Designing a nanobody against Pseudomonas membrane-associated Zn-dependent protease 1

An arginine on a helix of the target, Pseudomonas membrane-associated Zn-dependent protease 1, meets both CDR1 and CDR3 of the starting nanobody. The site also spans several strands and loops. Every structure and binding outcome here is a prediction from a modelled interface, not a measurement.

Target sequence: MQSWAAGELHLNFHMGGSTNGSGFVGGTLINTGDEPVAHSYLVVTLLDAQCRPLRSVMESFDSIAAGQERSFRIAVGSDLKRYRLLSIKGFDAEGFELVAVDDSEAILKAREAEERAYCAQGKRSAAS

Starting binder: QVQLQESGGGLVQAGGSLRLSCAASGSISSIFQMDWDRQAPGKQRELVATITSSGNTFYADSVKGRFTISRDNAKNTVYLQMNSLKPEDTAVYYCNAAKSIYAIFDDKYWGQGTQVTVSS

Folding the sequences together gives this model.
Amino acid sequence: MQSWAAGELHLNFHMGGSTNGSGFVGGTLINTGDEPVAHSYLVVTLLDAQCRPLRSVMESFDSIAAGQERSFRIAVGSDLKRYRLLSIKGFDAEGFELVAVDDSEAILKAREAEERAYCAQGKRSAAS
Amino acid sequence: QVQLQESGGGLVQAGGSLRLSCAASGSISSIFQMDWDRQAPGKQRELVATITSSGNTFYADSVKGRFTISRDNAKNTVYLQMNSLKPEDTAVYYCNAAKSIYAIFDDKYWGQGTQVTVSS
């Protein structure tokens, strides 16, 4: 018997943004599988200018049908400058965990040295 | 540094279309994302559309389905195709660019803006 039909959750991309001093983390989830992702969530950690993690925010989503996508905008206020993706999880209707992938991983990894340099500079500025 | 120049604004009747262009020059190889924002008179600036360096797009709900952001890498130009324009779309439209990944608040490079006026 087959077990090849399942939901598969992809965070297609994510980004930070702000308007008029109000910040957000936005992006798009896509179910690339053949069955629904019945429940899912993202957790982002918010960082200060020295890249110290200060709090986390969770956004959850109802069912995402096979082949469908869900754009999101997580409001994060005005006081934290950066974020990290902490967790992506998706579950089927029975509550079993499904594959969940950050499709941005390769791009972000390729630019990791720039991020480390930014954070090192922020820490030096704060110590002055 | 990065220089941005918008063009393509103008006066158009409701239901019409315009295509805005944003040409980028300077140290552009490190740009992570480019946005279109707009500011109507007496209102706060708002994000309209985003395109990342990998081509992913993001839209404000008020423009989804009507506006399309795109990029021509050979010309280092980002476009905003605006269809089915409404008087509520009247604003100065600004192109901006960000270099930093993971940034919520970042130093951005801004163009001077281009006026779009939609008559009823």

Numbering runs sequentially along each chain, rather than following an antibody scheme.

1. Q: Binder Ser30 hydrogen-bonds through its backbone to target Arg111, binder Thr52 grazes target Phe13, and binder Tyr102 lies against target Tyr83, Arg84, Leu108 and Glu115. If we make S30D, T52P and Y102K, do we lose affinity?
A: Yes, predicted affinity falls sharply, and the starting design stays. No reliable pose emerges. Losing the tyrosine's packing may contribute, but any of the mutations could be responsible.

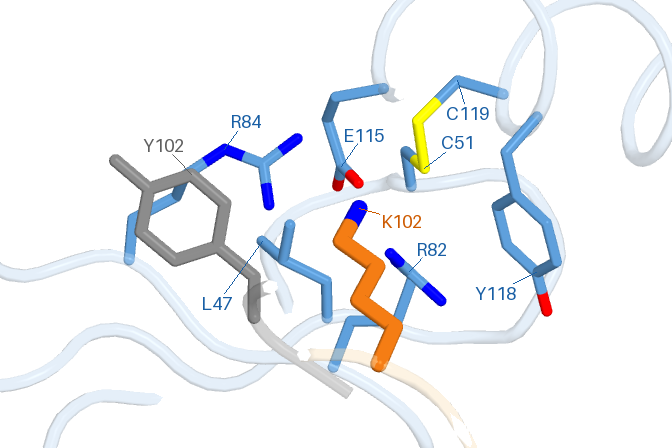
Y102K laid onto the earlier pose near target Arg82, Arg84 and Glu115, with the old side chain gray, the new one orange and target residues blue. Here and below, any dashes link polar atoms that lie close in one sampled model; the text goes by what most predictions agree on, which may be fewer bonds.

2. Q: Binder Ile101 touches target Leu108, Arg111 and Glu115, and its backbone bonds to Arg82. Binder Phe105 covers the target loop around Gly21. How does the I101L, F105G mutant compare with the running best?
A: It falls short in predicted affinity and is dropped. Binder Leu101 loses target Arg82 and Glu115, while Gly105 leaves the target loop. Glycine may also make CDR3 too flexible, though the mutations' effects cannot be separated.

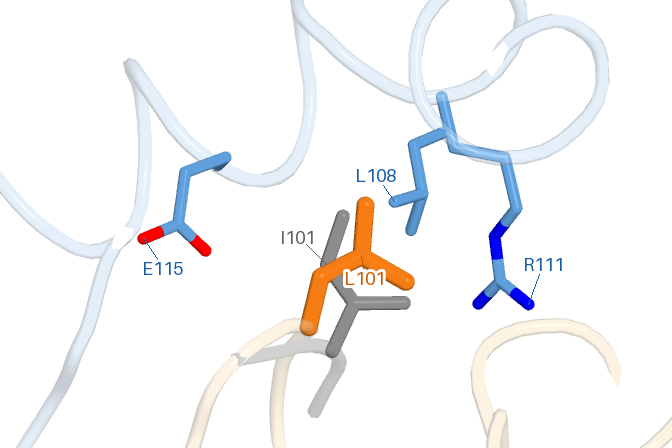
I101L beside target Leu108, Arg111 and Glu115.

3. Q: Binder Asn56, in CDR2, rests on target Phe13. What is the expected binding outcome of N56K?
A: Probably diminished binding, so asparagine stays. The lysine keeps that contact and hydrogen-bonds to target Asn12, but binder Ile101 trades target Arg82, Arg111 and Glu115 for His14 and Gly16. That rearrangement may outweigh the new bond.

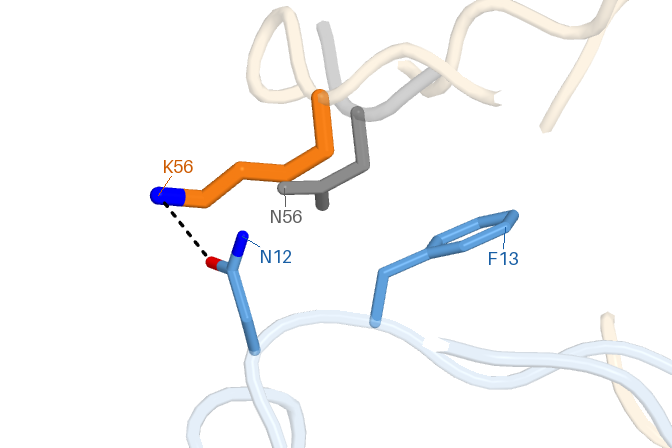
N56K beside target Asn12 and Phe13.

4. Q: In CDR3, binder Ile101 leans on the target helix, Ala103 skims target Gly16 and Lys81, and Ile104 sits among target Gly23, Val76, Lys81, Arg82 and Tyr83. If we make I101L, A103T and I104F, do we lose affinity?
A: No, predicted affinity rises, and this mutant becomes the running best. Binder Leu101 adds target Ile107, Thr103 hydrogen-bonds to the backbone of target Lys81, and Phe104 extends to target Gly16, Phe24, Val25 and Leu46. The ring plausibly fills a largely hydrophobic pocket more fully, but the gain belongs to the combination.

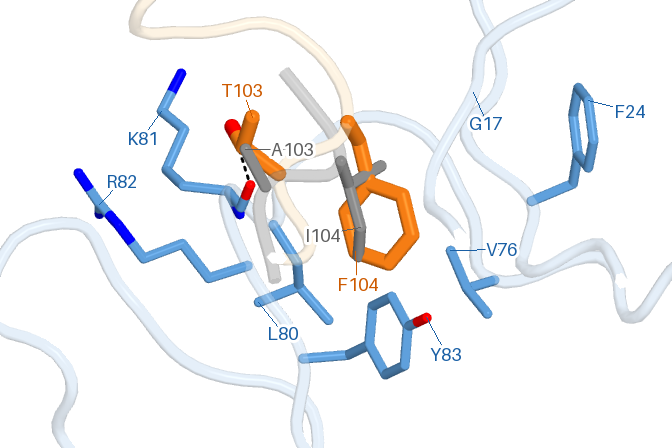
I104F and A103T among target Phe24, Val76, Lys81 and Tyr83.

5. Q: Binder Ser30 has its backbone bond to target Arg111, and binder Asp106 forms a salt bridge with target Lys81. How does the S30G, D106F mutant compare with the running best?
A: It is predicted to bind far more weakly and is discarded. Without a trustworthy pose, a broken salt bridge and a looser CDR1 are only possible explanations.

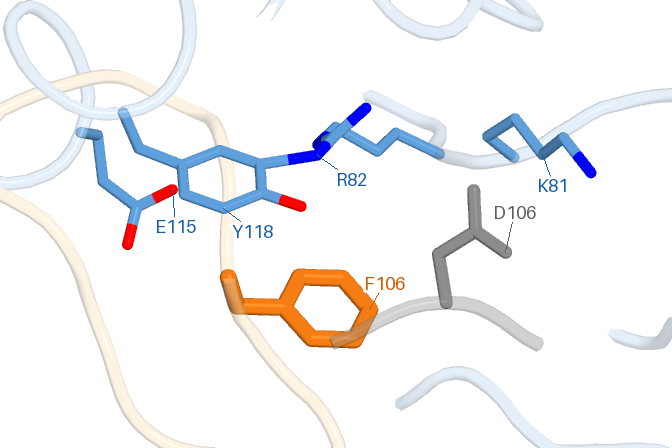
D106F laid onto the earlier pose near target Lys81, Arg82 and Tyr118.

6. Q: Binder Phe32 contacts target Ile107, and binder Phe58 lies across target Phe13, Met15, Phe24 and Gly26. What is the expected binding outcome of F32H with F58D?
A: Probably greatly diminished binding, so neither is kept. The complex cannot be modelled with confidence. Burying aspartate against a hydrophobic patch would likely be costly, although the histidine may share the blame.

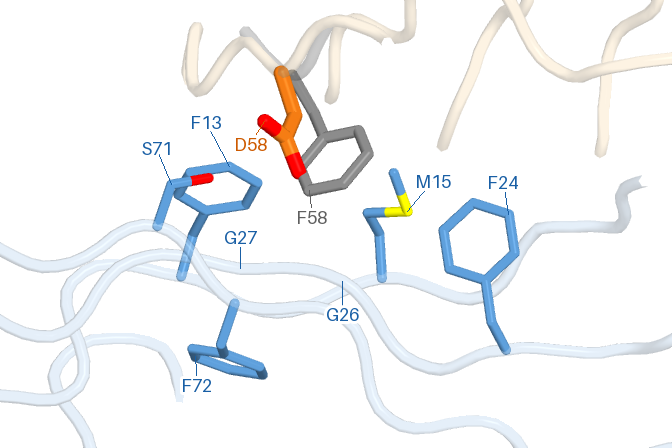
F58D laid onto the earlier pose near target Phe13, Met15 and Phe24.

7. Q: Binder Thr57 brushes target Phe13, while binder Phe105 covers target Ser18, Gly21, Ser22, Gly23 and Ser78. If we make T57A and F105V, do we lose affinity?
A: No, predicted affinity is roughly kept, and the running best stands. The alanine still brushes target Phe13, and the valine only just reaches target Ser18. The ring's contacts with these small residues seem to add little.

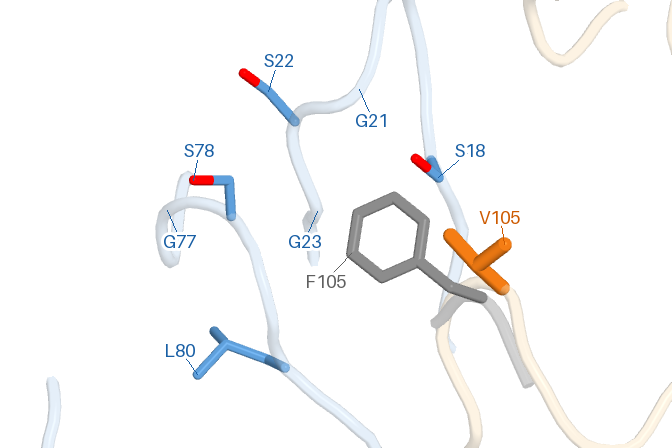
F105V near target Ser18, Gly21, Ser22 and Ser78.

8. Q: Binder Tyr102 touches target His14, Tyr83 and Leu108, and bonds backbone to backbone with Tyr83. How does Y102V compare with the running best?
A: Its predicted affinity is lower, so tyrosine stays. Valine holds target Tyr83 but misses His14 and Leu108, and binder Ser30 loses its bond to target Arg111. Valine is probably too short to span strands and helix.

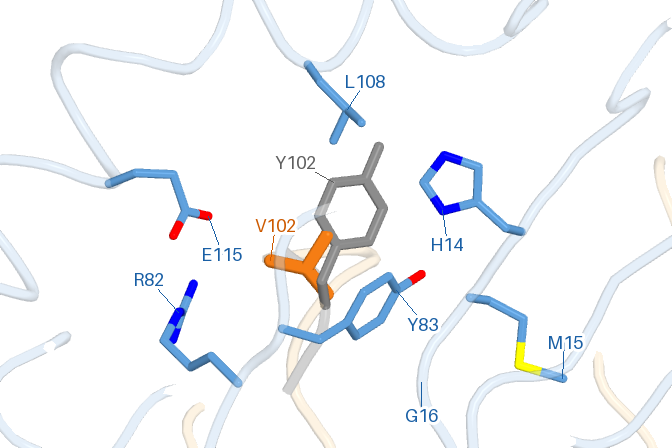
Y102V among target His14, Tyr83 and Leu108.

9. Q: Binder Phe58 sits on the patch around target Phe13, and binder Leu101 meets target Ile107, Leu108, Arg111 and Glu115. What is the expected binding outcome of F58L with L101H?
A: Probably unchanged binding, and neither is carried forward. The new leucine touches target Gly26 and Arg73, while the histidine keeps target Leu108 and hydrogen-bonds with His14 and Gly16. New polar contacts may offset lost packing.

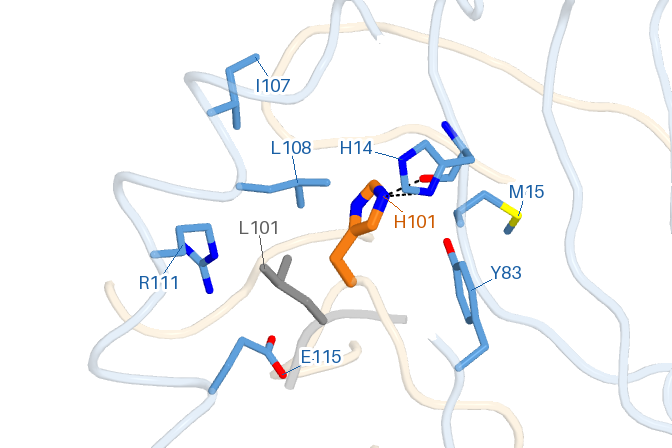
L101H among target His14, Met15 and Leu108.

10. Q: Binder Tyr102 spans target His14, Tyr83 and Leu108. If we make Y102D, do we lose affinity?
A: Yes, predicted affinity drops steeply, and the mutant is set aside. Aspartate retains target Tyr83 and gains a salt bridge with Arg82, but loses the other packing and lies near target Glu115. Repulsion from that glutamate may explain why it fares worse than valine.

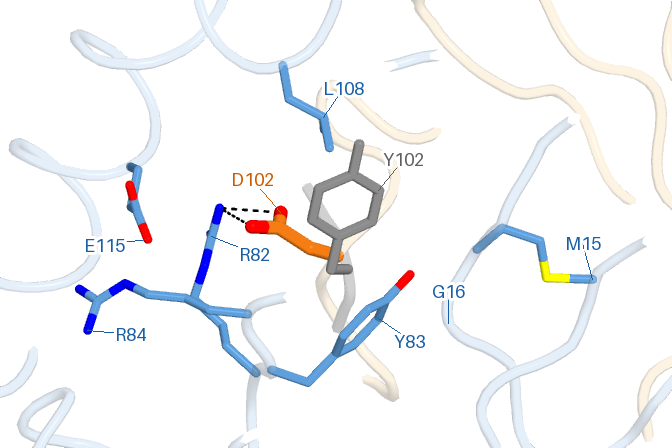
Y102D near target Arg82, Tyr83 and Glu115.

11. Q: Binder Phe32, in CDR1, rests against target Ile107. How does F32V compare with the running best?
A: It is predicted to bind better and becomes the running best. Valine contacts target Arg111 instead, while binder Ser30 loses its bond to that arginine. A smaller side chain may fit the helix more comfortably, but the contacts do not clearly explain the gain.

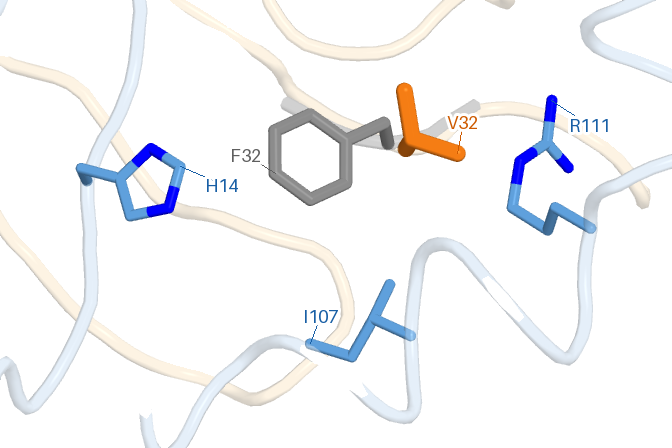
F32V beside target His14, Ile107 and Arg111.

12. Q: Binder Ser30 now only grazes target Arg111, and binder Gln33 hydrogen-bonds to the backbone of target Gly16. What is the expected binding outcome of S30R with Q33R?
A: Probably improved binding, and both join the running best. Binder Arg30 forms a salt bridge with target Glu114 and hydrogen-bonds with Ala110 and Arg111. Binder Arg33 keeps the bond to target Gly16 and adds packing against Met15. Together these gains apparently outweigh the like charge of nearby target Arg111.

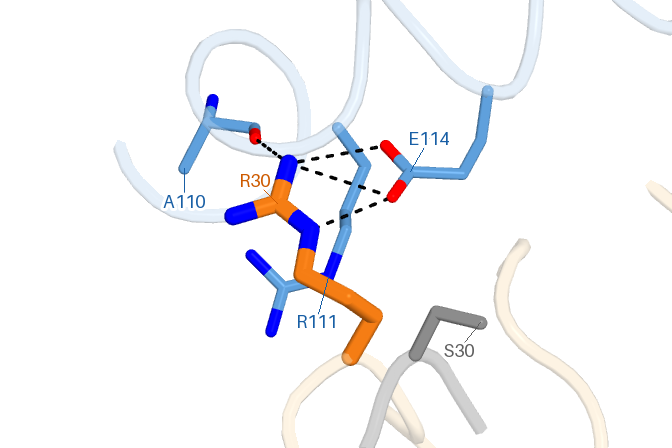
S30R beside target Ala110, Arg111 and Glu114.

13. Q: Binder Phe105 still covers the target's serines and glycines around Gly21. If we make F105S, do we lose affinity?
A: No, predicted affinity is about the same, and the running best stands. Serine makes only glancing contact with target Ser18, again suggesting that the ring is dispensable.

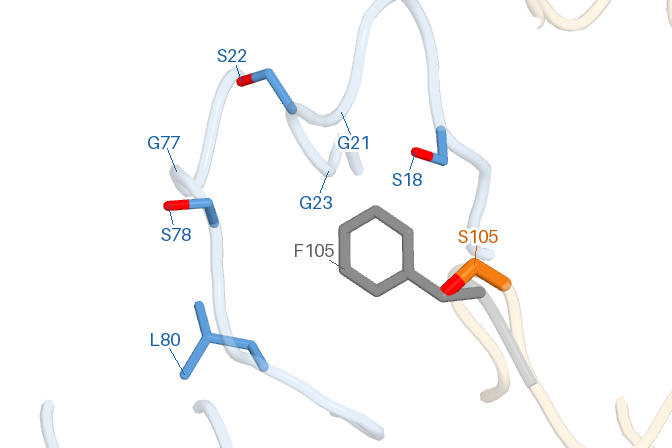
F105S near target Ser18, Gly21 and Ser78.

14. Q: Binder Leu101 now touches target Met15 and Leu108 and bonds backbone to backbone with Gly16. How does L101V compare with the running best?
A: It matches closely in predicted affinity, so leucine stays. Valine loses target Leu108 but retains Met15 and the backbone bond, which may be enough.

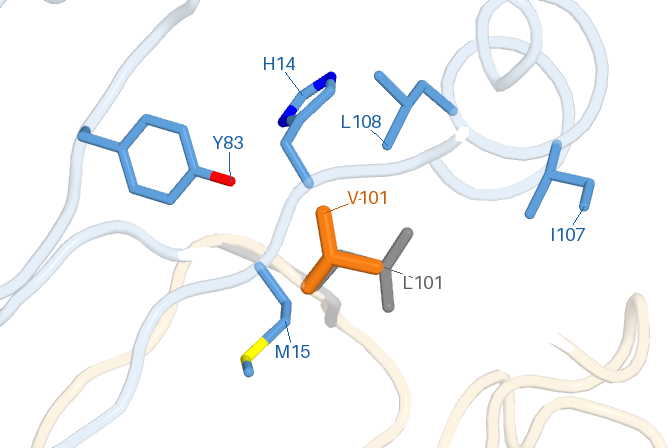
L101V among target His14, Met15 and Leu108.

15. Q: Binder Ser53, in CDR2, scarcely reaches target Ile107. What is the expected binding outcome of S53V?
A: Probably unchanged binding, and serine is retained. Valine settles against that isoleucine, but the added hydrophobic contact is presumably too small to matter.

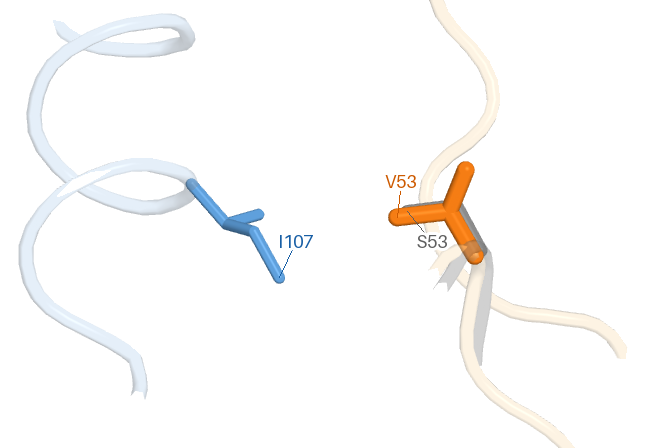
S53V beside target Ile107.

The overall best is mutant 12, which carries S30R, F32V, Q33R, I101L, A103T and I104F. Its interface is modelled with confidence, and it is predicted to bind far better than the start.

Final binder: QVQLQESGGGLVQAGGSLRLSCAASGSISRIVRMDWDRQAPGKQRELVATITSSGNTFYADSVKGRFTISRDNAKNTVYLQMNSLKPEDTAVYYCNAAKSLYTFFDDKYWGQGTQVTVSS

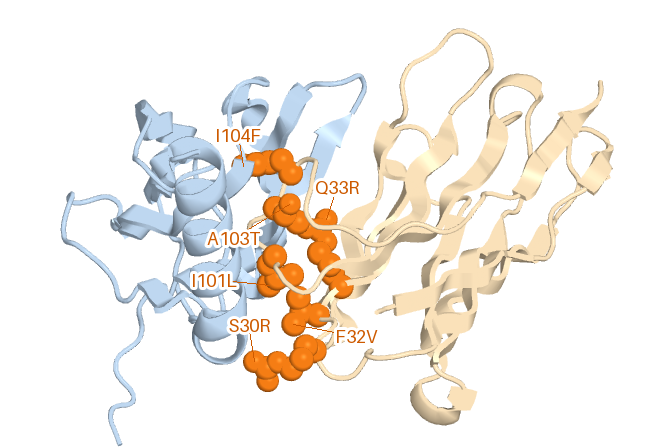
The whole final complex, with the target pale blue, the binder pale orange and side chains that differ from the start as orange spheres.

For this target, the predictions favor aromatic residues at the center of the binder's CDR3: tyrosine at 102, spanning target Tyr83 and Leu108, and phenylalanine at 104, in the pocket by target Val76. The latter was tested only together with binder Leu101 and Thr103. In CDR1 they favor valine at 32 and the pair of arginines at 30 and 33, which reach target Glu114 and Met15.

Less directly, they support a hydrophobic residue at binder position 58 and aspartate at 106, facing target Lys81 and Arg82. Binder positions 53, 101 and 105 tolerate some variation. The clearest thing to avoid is a short or acidic side chain at 102. Aspartate at 58, phenylalanine at 106 and glycine at 105 are also suspect, though each was tried only alongside another mutation.